The starting design was a nanobody of 121 residues directed against a HicB family antitoxin from a type II toxin-antitoxin system of Candidatus Roizmanbacteria. Residues are numbered sequentially along each chain, rather than by an antibody scheme.

Target: MNKGKMLSYTVMYQKAQEGGFTAFVPALSGCHTQGETFEETESNVREAIELYIESITADNKEIPNESTVLQSTIQIQYPLAI

Starting design: QVQLVESGGGLVQAGGSLRLSCAASGFSISTYAMRWYRQAPGKEREWVAAIAARGGITYYADSVKGRFTISRDNAKNTVYLQMNSLKPEDTAVYYCNVRTTYGDDSYLNYWGQGTQVTVSA

Structure prediction before any mutation:
């Protein structure tokens, strides 16, 4: 491993309806995984991210930068007016 | 002794299919990501595909995406590469590889001896 650079990515986790968790990485299109526990899913997504970076680097693609990713929460009133 | 043995290569017409196997011994593949590489004559070794240890996650080089499928059978300690719609440019020696991520307590980086795939026009 080179010693110079840490990459940081936001991971979104969600409880699955049947139990367990899913995870995806907004900055890395198609990077996702699942697990039985949150801790397993966190470990699995770390591997998924590492392999994603390996794959795009092998294709000489630029590593995506998450510094411009923005998040917000939008609230709406429900039920909607008829 | 850690060993990776590839098999299943051969001569095939363009448009054909082959299935490669990588039998592992001396360690369990169940906790490691596994990879396929290839090397054509006079070219650098090229990454082809990888499969995560868990979660069923796979990645492919753009040149093979949609045509090749990597899979694993942990009970048989074996990794596979299903190659469909083969093209002459897929001609290469194919290698499987296991390695640990940098910073692991025990370092692994092993290659098989390779299996030749030749795709005729």
């Amino acid at each position: 491993m080179n010693k110079g650079k840490m990459l940081s990515y936001t991971v979104m986790y969600q409880k699955a309806q049947e139990g367990g968790f899913t995870a995806f990485v907004p900055a890395l299109s198609g990077c996702h995984t699942q697990g039985e526990t949150f801790e397993e899913t966190e470990s699995n997504v770390r591997e998924a991210i590492e392999l994603y970076i390996e794959s795009i680097t092998a294709d000489n693609k630029e590593i995506p930068n998450e510094s411009t990713v923005l998040q917000s929460t939008i609230q709406i009133q429900y039920p909607l007016a008829i | 002794q850690v060993q990776l043995v590839e098999s299943g290569g051969g001569l095939v017409q363009a448009g054909g299919s082959l299935r490669l196997s990588c039998a592992a011994s001396g360690f369990s593949i169940s906790t490691y990501a596994m990879r396929w590489y290839r090397q054509a004559p006079g070219k650098e070794r090229e990454w082809v595909a990888a499969i995560a240890a868990r979660g069923g996650i796979t990645y492919y080089a753009d040149s093979v995406k949609g045509r090749f499928t990597i899979s694993r059978d942990n009970a048989k300690n074996t990794v596979y590469l299903q190659m469909n719609s083969l093209k002459p440019e897929d001609t290469a020696v194919y290698y499987c590889n296991v390695r640990t991520t940098y910073g692991d307590d025990s370092y692994l980086n092993y290659w098989g001896q390779g299996t030749q795939v030749t795709v005729s026009a």

All structures and binding effects described here were computed, not measured, and may be mistaken.

The nanobody lay along a target helix rich in glutamate. From CDR2, Ala52 and the backbone of Ala53 met the target's Glu47, Arg54 hydrogen-bonded to its Ser43 and Asn44, and Ile57 reached His32 and Thr33 on a target strand. The binder's Ala33 and Tyr59 rested against the target's Leu51. Farther along, the target's Glu54 formed salt bridges with the binder's Arg35 and Arg99 and a hydrogen bond with its framework Trp47. Each variant was compared with its parent, the best design up to that point.

A53H + Y102F was predicted to bind worse than the starting design. The binder's His53 kept the backbone hydrogen bond to the target's Glu47 and added side-chain contact, while Phe102 in CDR3 only grazed the target's Arg46 and Glu50. The pose also shifted: the binder's Arg54 traded the target's Asn44 for Glu40, and its Ile57 left the target's His32. That rearrangement may have cost more than the new contacts returned, and the variant was dropped.

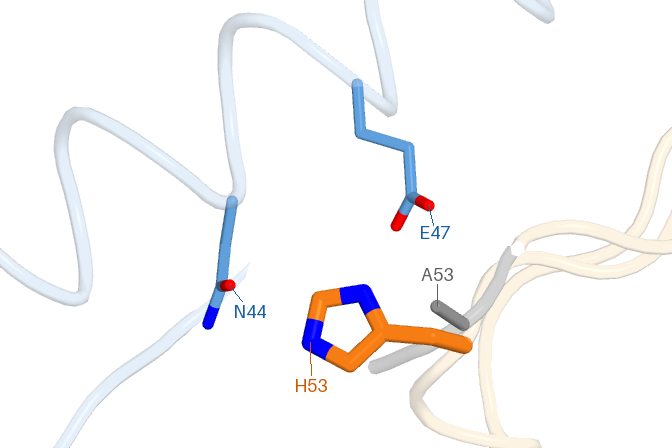
A53H near the target's Asn44 and Glu47, with the old side chain in gray, the new one in orange and target residues in blue. In every panel, a dashed line is a polar contact in that particular model; the text follows the consensus of the predictions, so the two can differ.

Y59M also came out behind in the prediction. Methionine packed against the target's Leu51, Tyr52 and Ser55, as tyrosine had, but it had no hydroxyl to bond with the backbone of the target's Ala48. The binder's Ile57 again lost the target's His32. A flexible chain was probably a poorer support here than a rigid aromatic ring.

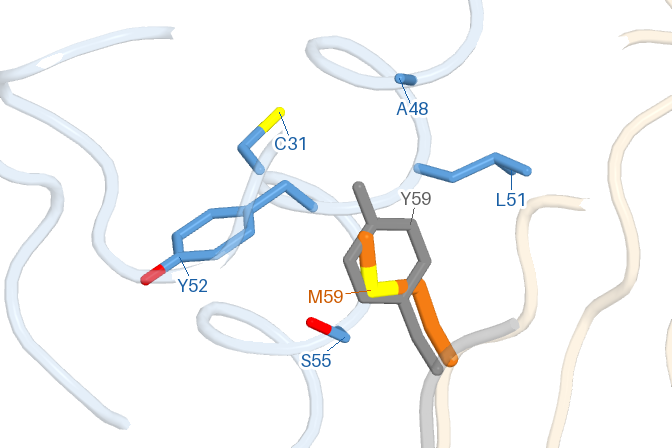
Y59M among the target's Cys31, Ala48, Leu51, Tyr52 and Ser55.

A33P + A52H was far less likely to bind, by the model, which could not place it reliably on the target. The binder's Ala33 had touched the target's Leu51, and its Ala52 the target's Glu47. Proline restricts the backbone and histidine needs more room than alanine, so either could have disturbed the fit.

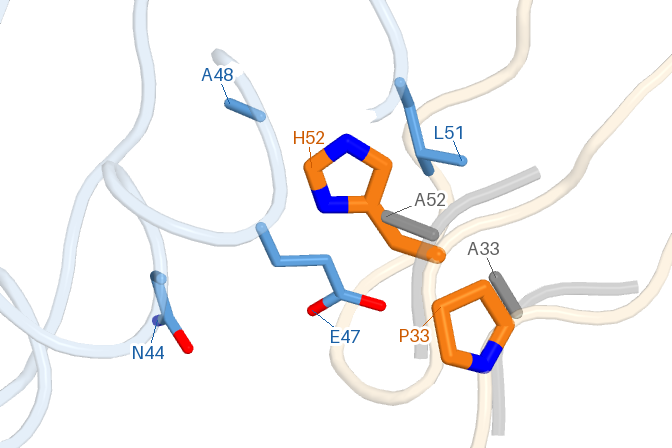
A52H and A33P with the target's Asn44, Glu47, Ala48 and Leu51.

S28T + A52H was expected to be a much weaker binder, again with no dependable pose. The binder's Ser28 had made no lasting contact with the target, and threonine is a mild replacement. Suspicion therefore fell on the histidine, which this parent may have been unable to accommodate, although it had not been tested alone.

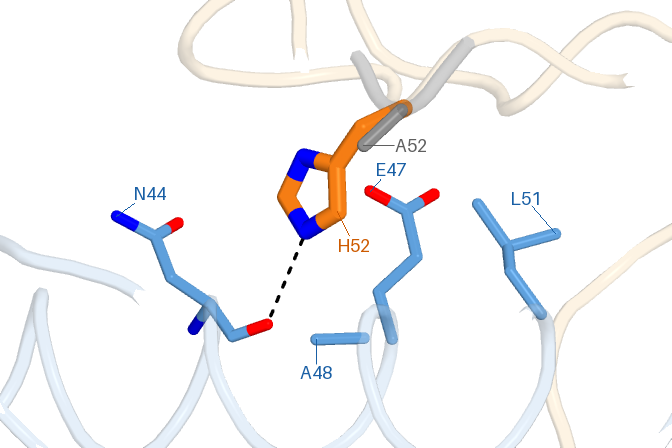
A52H beside the target's Asn44, Glu47, Ala48 and Leu51.

With A53S + I57N, the design came out ahead in the prediction. The binder's Ser53 retained the backbone bond to the target's Glu47 and added a hydrogen bond through its hydroxyl. Asn57 replaced isoleucine's packing on the target strand with a hydrogen bond to the backbone of the target's His32. Meanwhile, the binder's Ala52 loosened from the target's Glu47, and its Tyr59 lost the target's Ala48 and Ser55. Small polar groups seemed to suit this polar surface, though their separate contributions were unknown. Both were carried forward in the new parent.

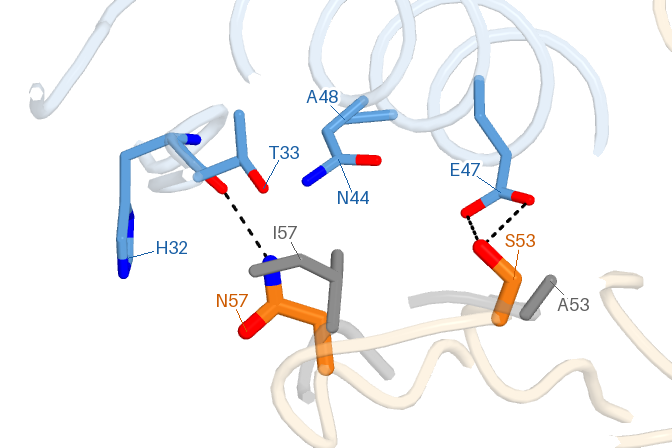
I57N and A53S with the target's His32, Thr33, Asn44, Glu47 and Ala48.

A52H alone, made on that parent, was predicted to bind about equally well. Alanine had only brushed the target's Glu47 and Leu51. Histidine packed against both, reached the target's Asn44 and Ala48, and hydrogen-bonded to Glu47 and the backbone of Asn44. The ring now had a place, but burying polar atoms costs their bonds to water, which may have offset the gain. It was not kept.

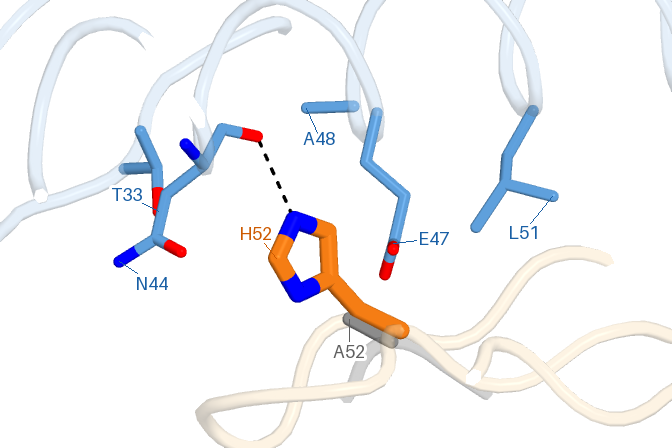
A52H among the target's Thr33, Asn44, Glu47, Ala48 and Leu51.

A52W + T101L was greatly inferior by the score. No reliable complex emerged, so there were no new contacts to inspect. Tryptophan may have been too large for the space that had just held histidine. However, leucine also replaced the binder's Thr101, which had rested on the target's Arg46, so the cause remained open.

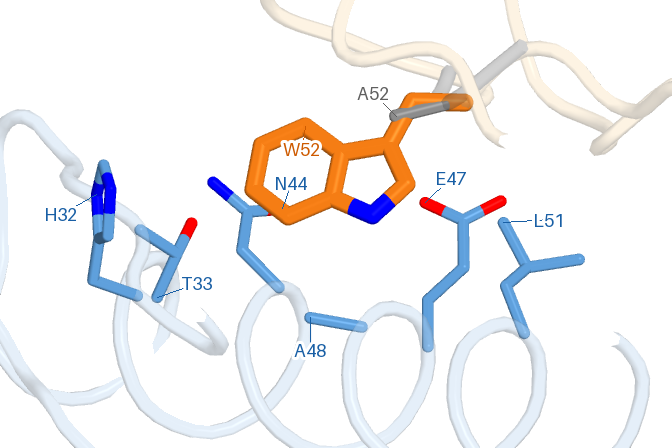
A52W with the target's His32, Thr33, Asn44, Glu47, Ala48 and Leu51.

G55D was expected to be a stronger binder than its parent. The binder's Gly55 had scarcely reached the target's Gln34, whereas aspartate hydrogen-bonded to the target's Thr33. The binder's Ala50 also settled against the target's Leu51. A carboxylate is a good hydrogen-bond acceptor, and this one plausibly gave CDR2 another hold on the strand. The variant became the parent.

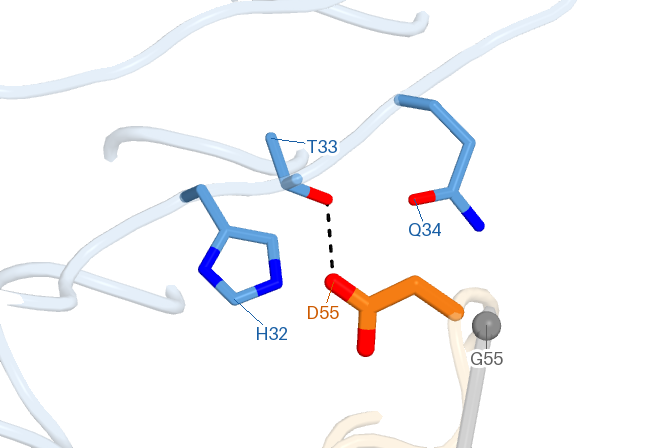
G55D beside the target's His32, Thr33 and Gln34.

Next, T31S + A52H was predicted to bind better. Binder position 31 made no persistent contact as either threonine or serine. His52 replaced alanine's faint contacts with the same network as before, spanning the target's Asn44, Glu47, Ala48 and Leu51, and the binder's Asp55 now packed on the target's Thr33 as well. The binder's Ala33 lost a backbone bond to the target's Glu47, and its Tyr102 left the target's Met6. The reshaped CDR2 may have let histidine pay off, but an indirect effect of Ser31 could not be excluded. Both substitutions passed into the parent.

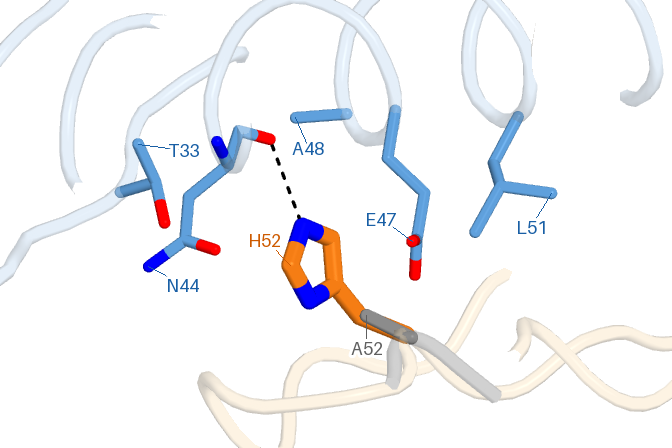
A52H with the target's Thr33, Asn44, Glu47, Ala48 and Leu51.

R35Y + Y59T fell far behind in the prediction and yielded no trustworthy pose. Tyrosine could not reproduce the salt bridge from the binder's Arg35 to the target's Glu54, and threonine was probably too short to cover the target's Leu51 and Tyr52 as the binder's Tyr59 had. Either loss might have been enough.

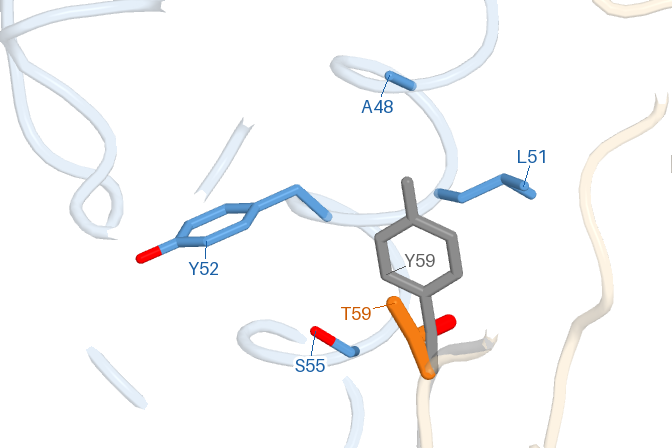
Y59T near the target's Ala48, Leu51, Tyr52 and Ser55, with the variant laid onto the earlier design's pose.

By the model, S53E + Y59R was much less likely to bind, and its placement was uncertain. Glutamate put a negative charge where the binder's Ser53 had bonded to the target's Glu47, which is itself negative. Arginine put a charged group where the binder's Tyr59 had covered the target's Leu51 and Tyr52. Both looked like chemical mismatches, but their effects could not be separated.

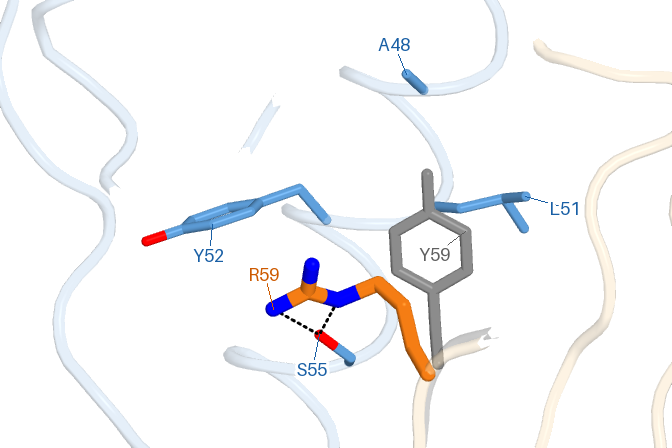
Y59R with the target's Ala48, Leu51, Tyr52 and Ser55.

A50G + Y102S was inferior by the score. Without alanine's methyl group, binder position 50 nearly lost the target's Leu51, although the binder's Arg35 picked up some packing there. Ser102 hydrogen-bonded to the target's Glu50, which tyrosine had only skimmed, while the binder's Asp55 stopped packing on the target's Thr33. The new bonds in CDR3 apparently did not make up for a looser CDR2.

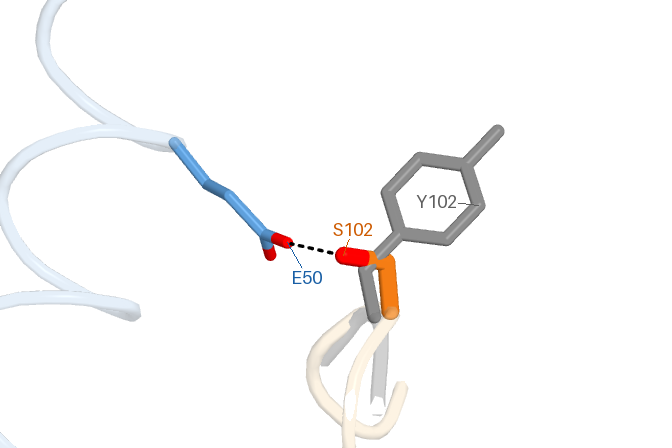
Y102S beside the target's Glu50.

I51L + T101G left predicted binding essentially unchanged. Binder position 51 was only marginally in touch with the target as either isoleucine or leucine. Glycine gave up the packing of the binder's Thr101 against the target's Arg46, Glu47 and Glu50, suggesting that those contacts mattered little, unless the leucine compensated. The parent was retained.

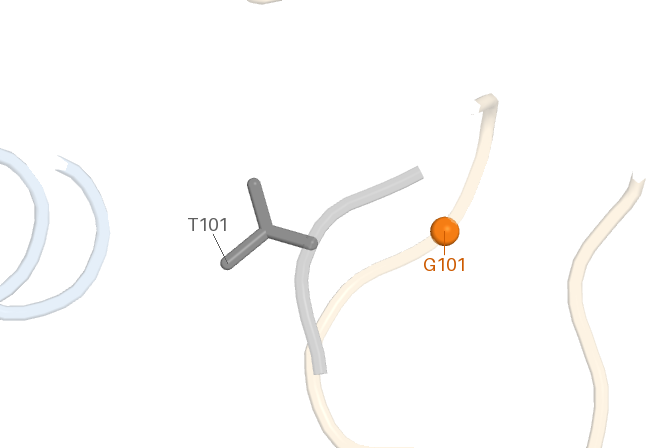
T101G, with the old binder laid onto the new pose and no target residue close enough to be drawn.

D55S was predicted to bind much worse. Aspartate had both hydrogen-bonded to and packed against the target's Thr33, whereas the shorter, neutral serine hardly reached it. Together with the earlier gain over glycine, this single substitution suggested that the position needed aspartate's reach or charge, and that polarity alone was insufficient.

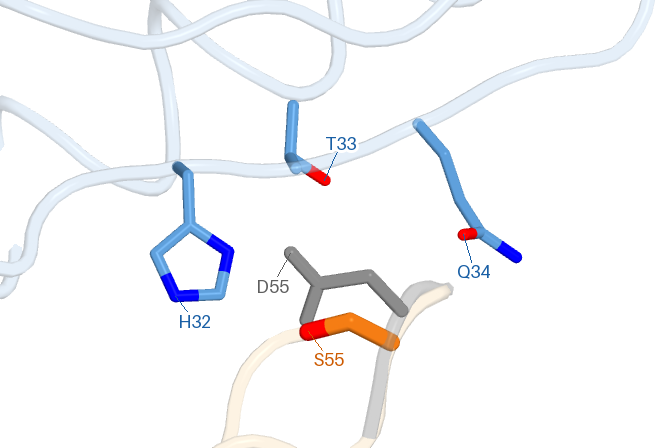
D55S beside the target's His32, Thr33 and Gln34.

H52L + R54S was expected to be a far weaker binder. Leu52 still packed on the target's Glu47, Ala48 and Leu51, but it lost histidine's hydrogen bonds and its contact with the target's Asn44. Ser54 touched that asparagine as arginine had, yet removed a positive charge near an acidic helix. The binder's Ala33 regained its backbone bond to the target's Glu47. The lost histidine bonds, the lost charge or both could have explained the drop.

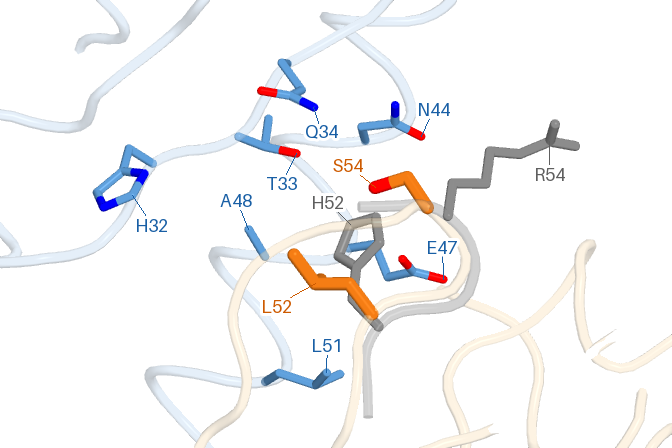
H52L and R54S with the target's His32, Thr33, Gln34, Asn44, Glu47, Ala48 and Leu51.

S53R + Y59R came out far behind in the prediction. Arg53 added a salt bridge to the target's Glu47 and hydrogen bonds to its Ser43 and Asn44. Arg59 covered the target's Leu51 and Tyr52, as tyrosine had, and reached its Ser55, while the binder's Arg54 paired with the target's Glu40. However, the binder's His52 came away from the target's Asn44, and its Asp55 stopped packing on the target's Thr33. The long side chains may have unseated CDR2, a reminder that added contacts need not improve a design.

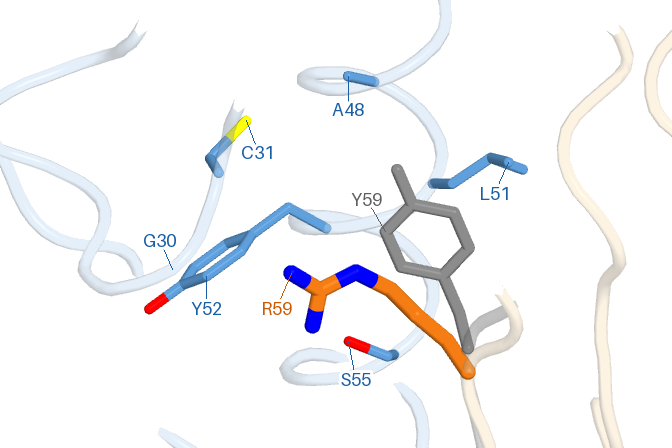
Y59R among the target's Gly30, Cys31, Ala48, Leu51, Tyr52 and Ser55.

A50Y + Y59D was far less likely to bind, by the model, and had no convincing pose. Both of the replaced binder residues had packed on the target's Leu51. Tyrosine probably crowded the space that alanine had filled, while aspartate offered a short, charged group to a hydrophobic patch. Neither was tested separately.

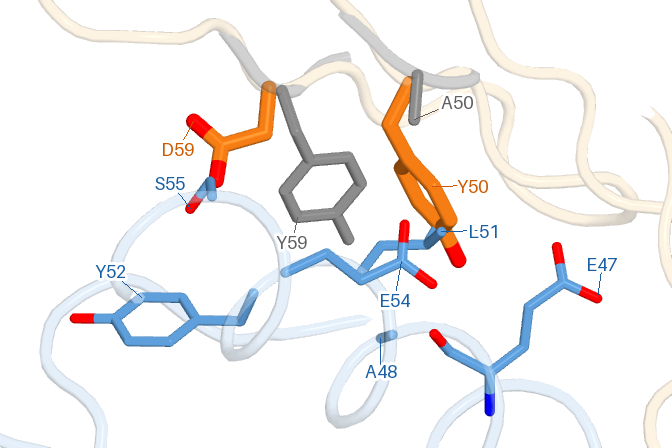
Y59D and A50Y near the target's Glu47, Ala48, Leu51, Tyr52, Glu54 and Ser55, with the variant laid onto the earlier design's pose.

The best design overall carried T31S + A52H + A53S + G55D + I57N. It was predicted to bind far better than the starting design, and its interface was modelled with confidence.

Final design: QVQLVESGGGLVQAGGSLRLSCAASGFSISSYAMRWYRQAPGKEREWVAAIHSRDGNTYYADSVKGRFTISRDNAKNTVYLQMNSLKPEDTAVYYCNVRTTYGDDSYLNYWGQGTQVTVSA

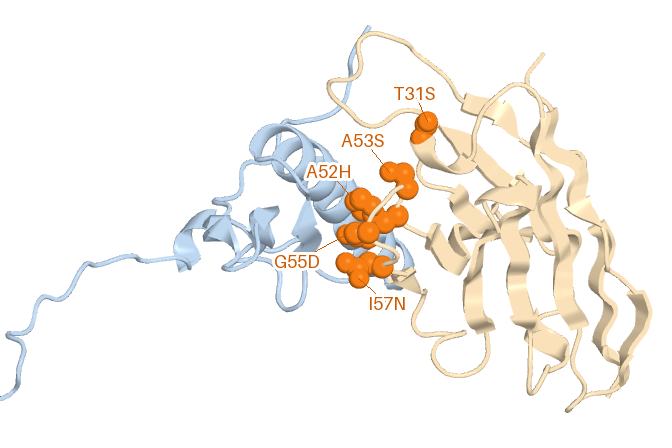
The final complex, with the target in pale blue, the binder in pale orange and the side chains that differ from the start as orange spheres.

For this target, the predictions favored a CDR2 that linked the helix to the strand through well-placed polar groups. The clearest case was Asp55 on the binder, bonded to the target's Thr33. Alongside it, the binder's Asn57 met the backbone of the target's His32, and its small Ser53 bonded to the target's Glu47. Histidine at binder position 52 joined the target's Asn44 and Glu47, but appeared in an improved design only after the rest of the loop had changed.

Around the target's Leu51 and Tyr52, the predictions favored small alanines at binder positions 33 and 50 and an aromatic tyrosine at 59, where every variant with a replacement fared worse. The binder's Arg35, Arg99 and Trp47 remained on the target's Glu54 and seemed worth preserving, though none was tested alone, while Thr101 appeared dispensable. The choices to avoid, mostly judged from paired substitutions, were bulky or charged residues at binder position 53, tryptophan or leucine at 52, glycine or a large ring at 50, charge at 59, and serine at 55.